# Mutations in a nanobody designed against a Saccharomonospora acyl carrier protein

Target, acyl carrier protein from Saccharomonospora (possibly a single domain): MTTFGLEDLKRLLTSDSNTGDGSEITESSLTDEFTELGYDSLALLELVSKVEREFGIKLPDDALENMLTPKSTVDYISARIAEKEENRT

Starting nanobody, numbered sequentially along the chain: QVQLVESGGGSVQPGESLRLSCQASGRIPSLAGRAWYRQAPGKQRELVARISKDGSIRYGDSAWGRFTISRDNTRNTVYLQMTSLNVEDTAVYYCNGVFLDRGNPPSLERYWGRGTQVTVSS

This is the structural model for those sequences.
Amino acid sequence: MTTFGLEDLKRLLTSDSNTGDGSEITESSLTDEFTELGYDSLALLELVSKVEREFGIKLPDDALENMLTPKSTVDYISARIAEKEENRT
Amino acid sequence: QVQLVESGGGSVQPGESLRLSCQASGRIPSLAGRAWYRQAPGKQRELVARISKDGSIRYGDSAWGRFTISRDNTRNTVYLQMTSLNVEDTAVYYCNGVFLDRGNPPSLERYWGRGTQVTVSS
């Protein structure tokens, strides 16, 4: 089953190229902005690259507009993965 | 560049209401989010309310239940309806917008308005 959830987000944000450790991303902080949680635009761009590689999808150039918070990011990426699954054959 | 202009501030008595407006103008790319912050004398700036591009809303602790954020995308305007005001709500209220800068690399950039004073006193 190819899905994207909070645990995938936390895992990908805790790689060597990110400064956060992911512990700030909890059910209570899902609507906080990433900058309040210690992540900048570079960290988000690296996240996009990792998602594209791991889940085999292409995110548009303006993806960051939809990735202001952990919640919007999970929702956005999940929808993109669902679109790819739906478009097979 | 984007310019953010607040209006609707003023002096009111406790228990009264005010509606703040913030219009975005200039070169207006797609907005990732719009928000209201406030800063009282001697305090740090705090979130009052945020509305994200997808319509998701987050209220700050001091605003919950009394303030409502809304937007009119056709006018590039965001509103803050404040009710049941008390003296602790006295502050400068700042409009905020987060935009995608399409540079290389792309980045989310934050813009601030100049602020509008809200004073609650008897």

All structures and binding effects described here are computed predictions, not measurements.

## Round 1: R50N and K53Y

Note on R50N with K53Y: predicted binding goes down relative to the reference, the best design so far, which here is the starting nanobody.

Both positions lie in the binder's CDR2. Arg50 forms salt bridges with the target's Glu33 and Glu36 and a hydrogen bond to the backbone of Thr31, while Lys53 lies against the target's Glu65 and pairs with its charge. The variant cannot be placed reliably on the target. Removing positive charge from an acidic interface is a plausible cause, although the two mutations cannot be judged separately.

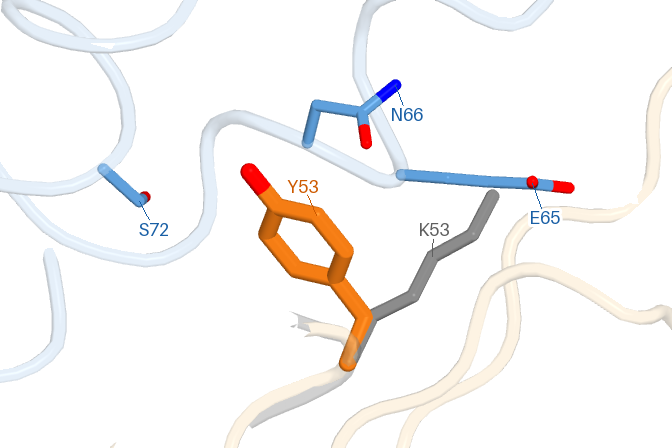
K53Y overlaid on the earlier design's pose near target Glu65, Asn66 and Ser72, with the old side chain in gray, the new one in orange and target residues in blue. The close-ups each come from a single predicted structure, whose polar contacts are dashed; the text follows the consensus of the predictions, so the two can differ.

## Round 2: R58K and S107D

For the variant carrying R58K and S107D, the predicted affinity declines.

The binder's Arg58, in CDR2, rests on the target's Thr31 and forms a salt bridge with Asp32, both loop residues. Ser107, in CDR3, only grazes the target's Ser41. No dependable binding mode emerges for the variant. Lysine preserves the charge at position 58, whereas aspartate brings a negative charge toward an acidic protein, but this round alone cannot assign the loss to either.

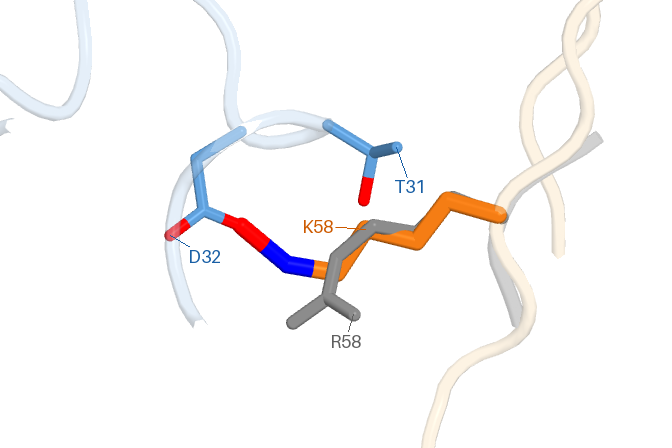
R58K with target Thr31 and Asp32.

## Round 3: S30N

The short version for S30N: likely no change in binding.

Ser30, in the binder's CDR1, hydrogen-bonds to Glu65 on a target helix. Asparagine keeps this bond and adds some packing against the same glutamate, and the binder's Arg58 gains a hydrogen bond to the target's Thr31. Either small polar residue seems adequate here. The starting design remains the reference.

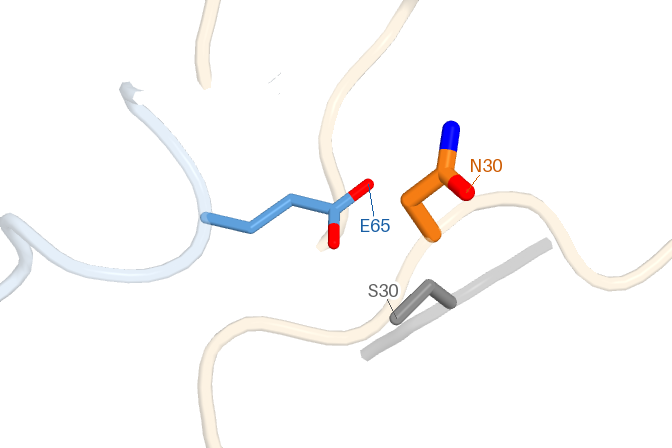
S30N with target Glu65.

## Round 4: L100I

With L100I in place, the binder is predicted to underperform the reference.

Leu100, in CDR3, nestles against the target's Asp62, Leu64 and Glu65. With isoleucine, the position of the binder on the target becomes uncertain. The two residues are alike in size and hydrophobicity, but isoleucine branches closer to the backbone, which suggests that this site is sensitive to side-chain shape.

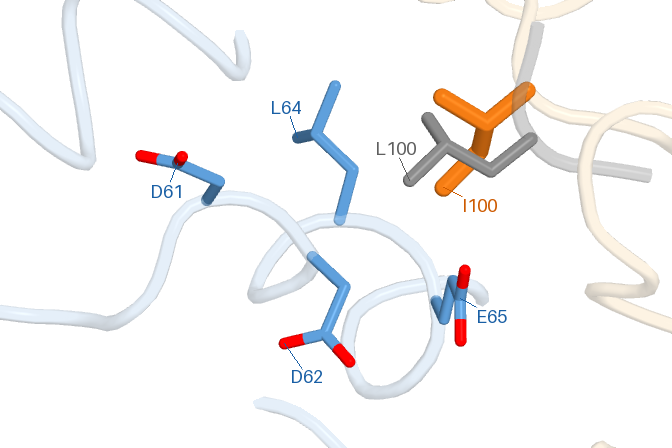
L100I with target Asp61, Asp62, Leu64 and Glu65.

## Round 5: R102F

Note on R102F: computed binding goes down.

The binder's Arg102, in CDR3, forms a salt bridge with the target's Glu65. Phenylalanine cannot pair with a carboxylate, and the variant has no well-defined placement. A flexible cation probably suits these acidic surroundings better than a nonpolar ring, although the salt bridge itself need not be the whole explanation.

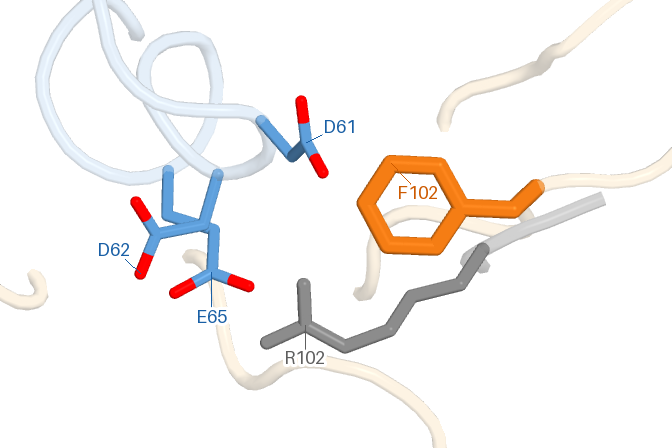
R102F with target Asp61, Asp62 and Glu65.

## Round 6: D54Y

For the D54Y variant, the modelled affinity declines.

Asp54, in the binder's CDR2, sits near the like charge of Asp75 on a target helix. Tyrosine removes that potential repulsion, yet the complex is no longer predicted with confidence. The contacts do not explain this result. The ring may be too bulky, or aspartate may help to shape the CDR2 turn.

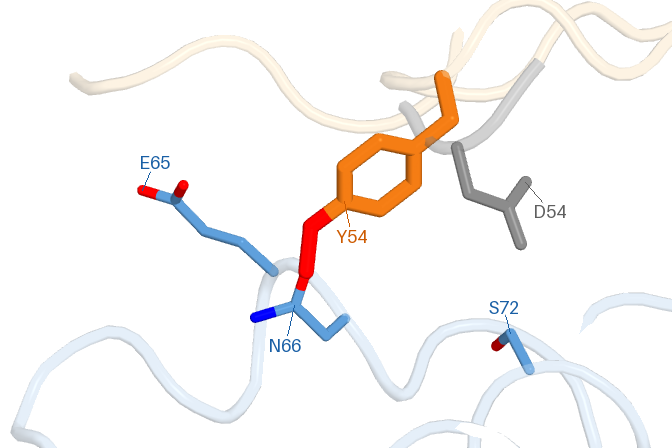
D54Y with target Glu65, Asn66 and Ser72.

## Round 7: R34M

The short version for R34M: likely better binding.

Neither arginine nor methionine at this CDR1 position makes a persistent contact with the target, so the interface offers no direct explanation. Replacing a charged side chain with a nonpolar one may improve packing within the nanobody and steady its binding loops. The R34M design becomes the reference.

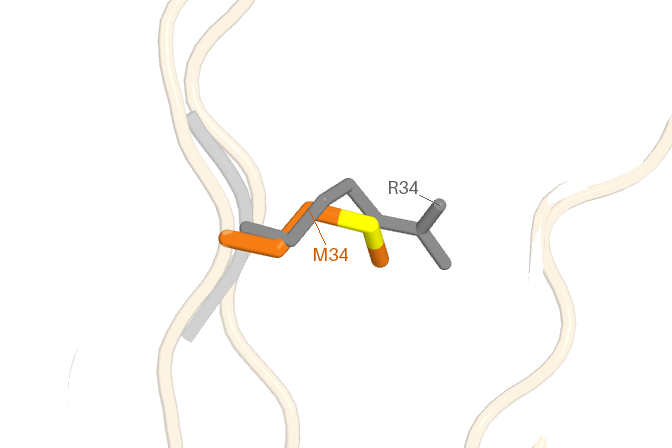
R34M, with no target residue close enough to be drawn.

## Round 8: S30N

With S30N in place, now alongside Met34, the binder is expected to roughly match the reference.

Where the binder's Ser30 hydrogen-bonds to the target's Glu65, Asn30 now only brushes it. The salt bridge from the binder's Arg102 to Glu65 also disappears. Since the outcome resembles that of round 3 despite these losses, neither contact appears decisive. The mutation is not retained.

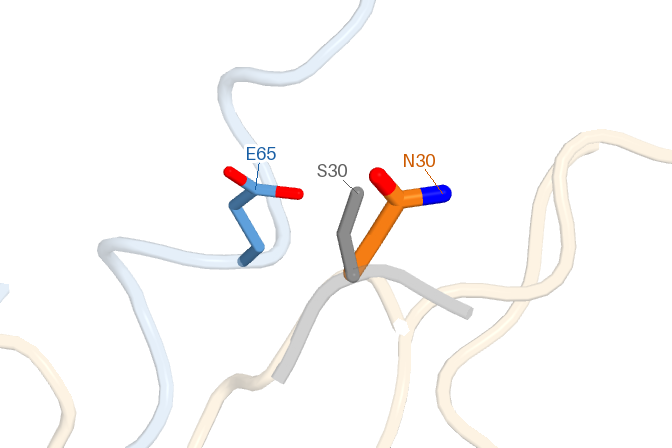
S30N with target Glu65.

## Round 9: R58K

Note on R58K alone: predicted binding stays about the same.

Like arginine, the binder's Lys58 rests on the target's Thr31 and pairs with Asp32, and it also hydrogen-bonds to Thr31. Either long, positive side chain evidently serves this loop. The result points toward S107D as the liability in round 2, although that round lacked Met34. The reference keeps Arg58.

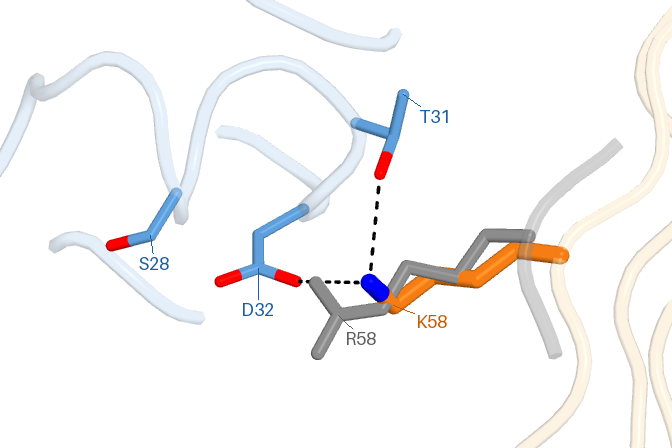
R58K with target Ser28, Thr31 and Asp32.

## Round 10: S30N and S52L

For the variant carrying S30N and S52L, the predicted affinity improves greatly.

In the binder's CDR2, Ser52 makes only glancing contact with Leu68 in a target loop, whereas Leu52 packs against it. Asn30 keeps the hydrogen bond to the target's Glu65 and lies against that residue, and Arg58 gains a hydrogen bond to the backbone of the target's Thr31. Meanwhile, the binder's Tyr37 and Arg50 lose their polar links to the target's Glu36, and Arg102 loses its salt bridge with Glu65.

S30N alone makes little difference to the same reference in round 8, so the gain probably comes from S52L, perhaps helped by the pairing. Covering an exposed target leucine with another hydrophobic side chain plausibly outweighs the lost polar contacts. Both mutations enter the reference.

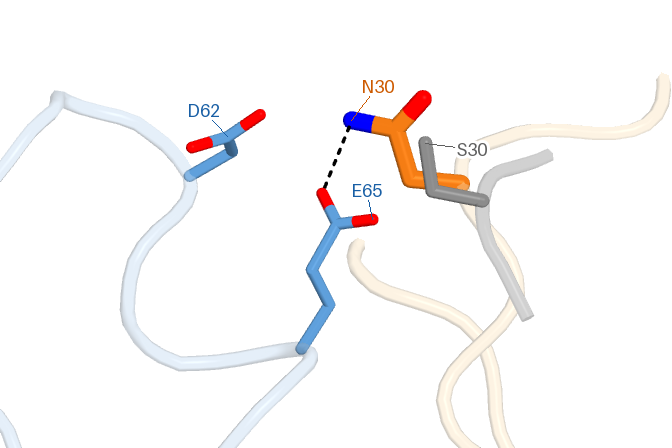
S30N with target Asp62 and Glu65.

## Round 11: R58L and S107G

The short version for R58L with S107G: likely much worse binding.

The binder's Arg58 now hydrogen-bonds to both the side chain and the backbone of the target's Thr31 and pairs with Asp32, none of which a leucine side chain can do. Ser107 has little contact with the target's Ser41, but glycine could loosen CDR3. The variant finds no reliable placement. Loss of the charge at position 58 would fit the tolerance of lysine there, but position 107 is mutated in both this round and round 2, so either mutation may be responsible.

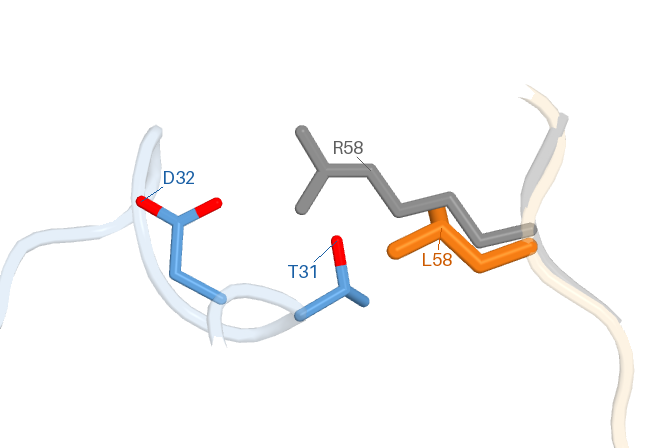
R58L overlaid on the earlier design's pose, with target Thr31 and Asp32.

## Round 12: L108K

With L108K in place, the binder is predicted to fall far short of the reference.

Leu108, in CDR3, lies against the target's Leu64, and its backbone hydrogen-bonds to Ser41; both target residues are helical. With lysine, the binding mode is unresolved. Although the target is acidic overall, this spot is partly hydrophobic, and burying a charge there is probably costly.

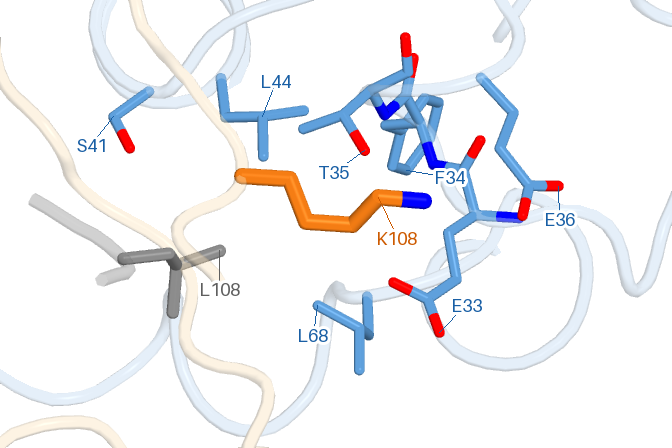
L108K overlaid on the earlier design's pose, with target Glu33, Phe34, Thr35, Glu36, Ser41, Leu44 and Leu68.

## Round 13: L100Y

Note on L100Y: computed binding goes down sharply.

The binder's Tyr100 keeps the contacts that leucine makes with the target's Asp62, Leu64 and Glu65, and adds a hydrogen bond to the backbone of Asp61. The contacts alone therefore do not account for the decline. Together with L100I, the result suggests that leucine's particular shape matters, and that an extra hydrogen bond cannot make up for a poorer fit.

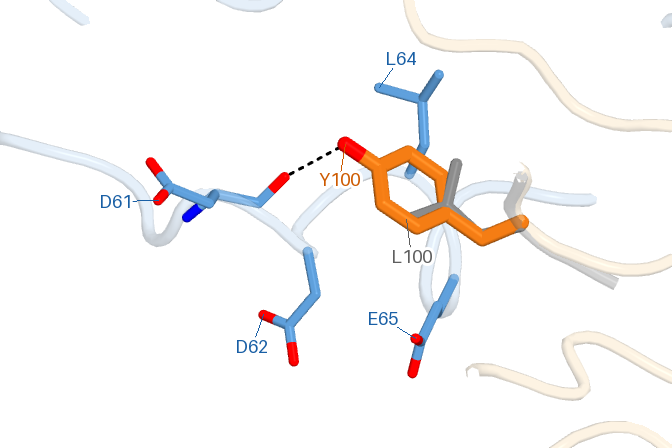
L100Y with target Asp61, Asp62, Leu64 and Glu65.

## Round 14: L108E

For the L108E variant, the expected affinity declines steeply.

Glutamate replaces the binder leucine that meets the target's Leu64 and anchors to Ser41 through its backbone. Once again, no trustworthy complex is obtained. Because both charges fare badly at position 108, the likely common cause is the loss of hydrophobic packing, which may also unseat the backbone hydrogen bond.

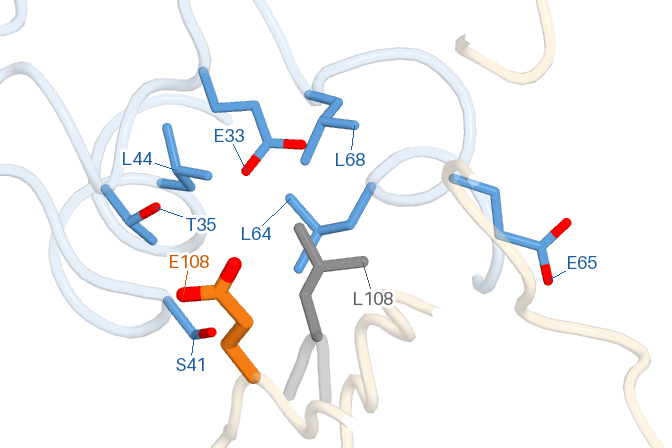
L108E with target Glu33, Thr35, Ser41, Leu44, Leu64, Glu65 and Leu68.

## Round 15: L31A

The short version for L31A: likely better binding.

Leu31, in the binder's CDR1, scarcely reaches the target's Glu65, and Ala31 makes no lasting target contact. The changes occur elsewhere. The binder's Arg102 regains its salt bridge with Glu65, while Asn30 loses its contacts with that residue. Arg50 no longer lies against the target's Glu33 but keeps the salt bridge, and Asp54 again approaches the target's Asp75.

These mixed changes do not clearly explain the gain, though a smaller side chain may let CDR1 and its neighbors settle more favorably. L31A is carried into the reference.

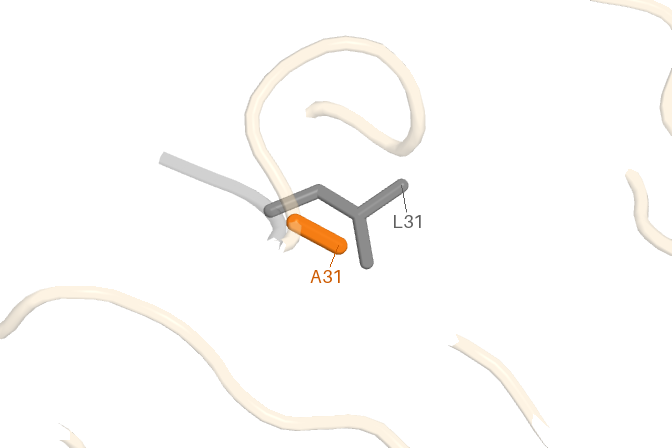
L31A, with no target residue close enough to be drawn.

## Round 16: R50W

With R50W in place, the binder is predicted to bind far more weakly than the reference.

The binder's Arg50 hydrogen-bonds to the backbone of the target's Thr31 and forms a salt bridge with Glu33. Tryptophan is bulky and uncharged, and the variant cannot be positioned with confidence. This agrees with round 1, where Arg50 is also replaced, and suggests that this target loop favors a long, positive hydrogen-bond donor.

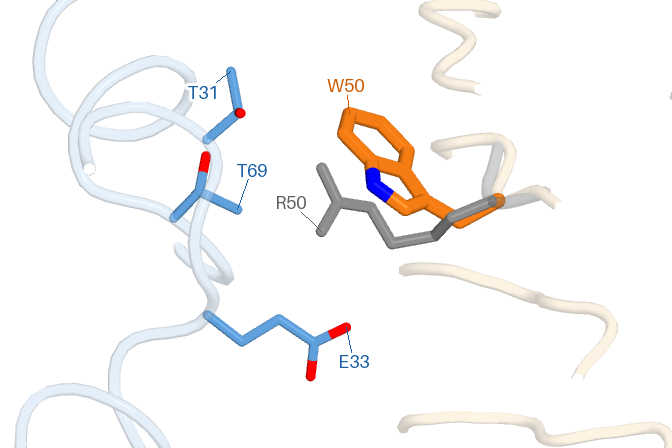
R50W overlaid on the earlier design's pose, with target Thr31, Glu33 and Thr69.

## The final design

The best design is that of round 15, carrying S30N, L31A, R34M and S52L. Its interface is modelled with confidence, and it is predicted to bind far better than the starting nanobody.

Final sequence: QVQLVESGGGSVQPGESLRLSCQASGRIPNAAGMAWYRQAPGKQRELVARILKDGSIRYGDSAWGRFTISRDNTRNTVYLQMTSLNVEDTAVYYCNGVFLDRGNPPSLERYWGRGTQVTVSS

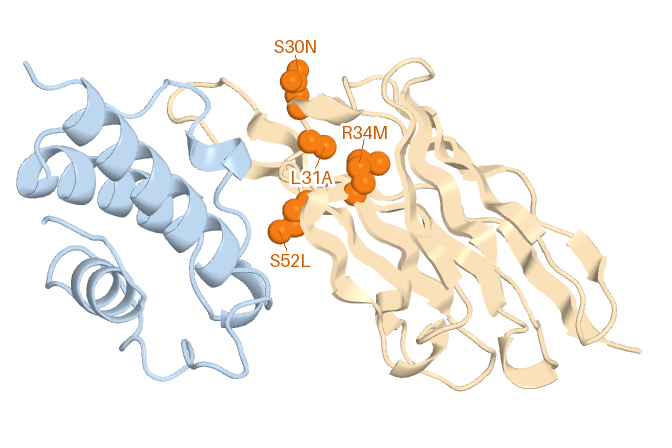
The whole final complex, with the target in pale blue, the binder in pale orange and the side chains that differ from the start as orange spheres.

## What this target wants from a binder

The predictions favor hydrophobic packing on the target's exposed leucines, flanked by positive charges. The binder's Leu52 joins Ala32 and Val98 on the target's Leu68, Leu100 and Leu108 meet Leu64, and Pro106 rests on Leu45. Leucine is the preferred residue among those tried at binder positions 52, 100 and 108.

Around this core, the binder's Arg50 and Arg110 pair with the target's Glu33, Arg58 with Asp32, and Lys53 and Arg102 with Glu65. Position 58 accepts arginine or lysine, and position 30 serine or asparagine. Ala31 and Met34 are favored without steady target contact, apparently through indirect effects.

The predictions argue against either charge at binder position 108, isoleucine or tyrosine at 100, and the aromatic replacements tried for Arg50, Asp54 and Arg102. Replacing Lys53 or Ser107, or removing the charge at 58, also calls for caution, although that evidence comes only from paired mutations.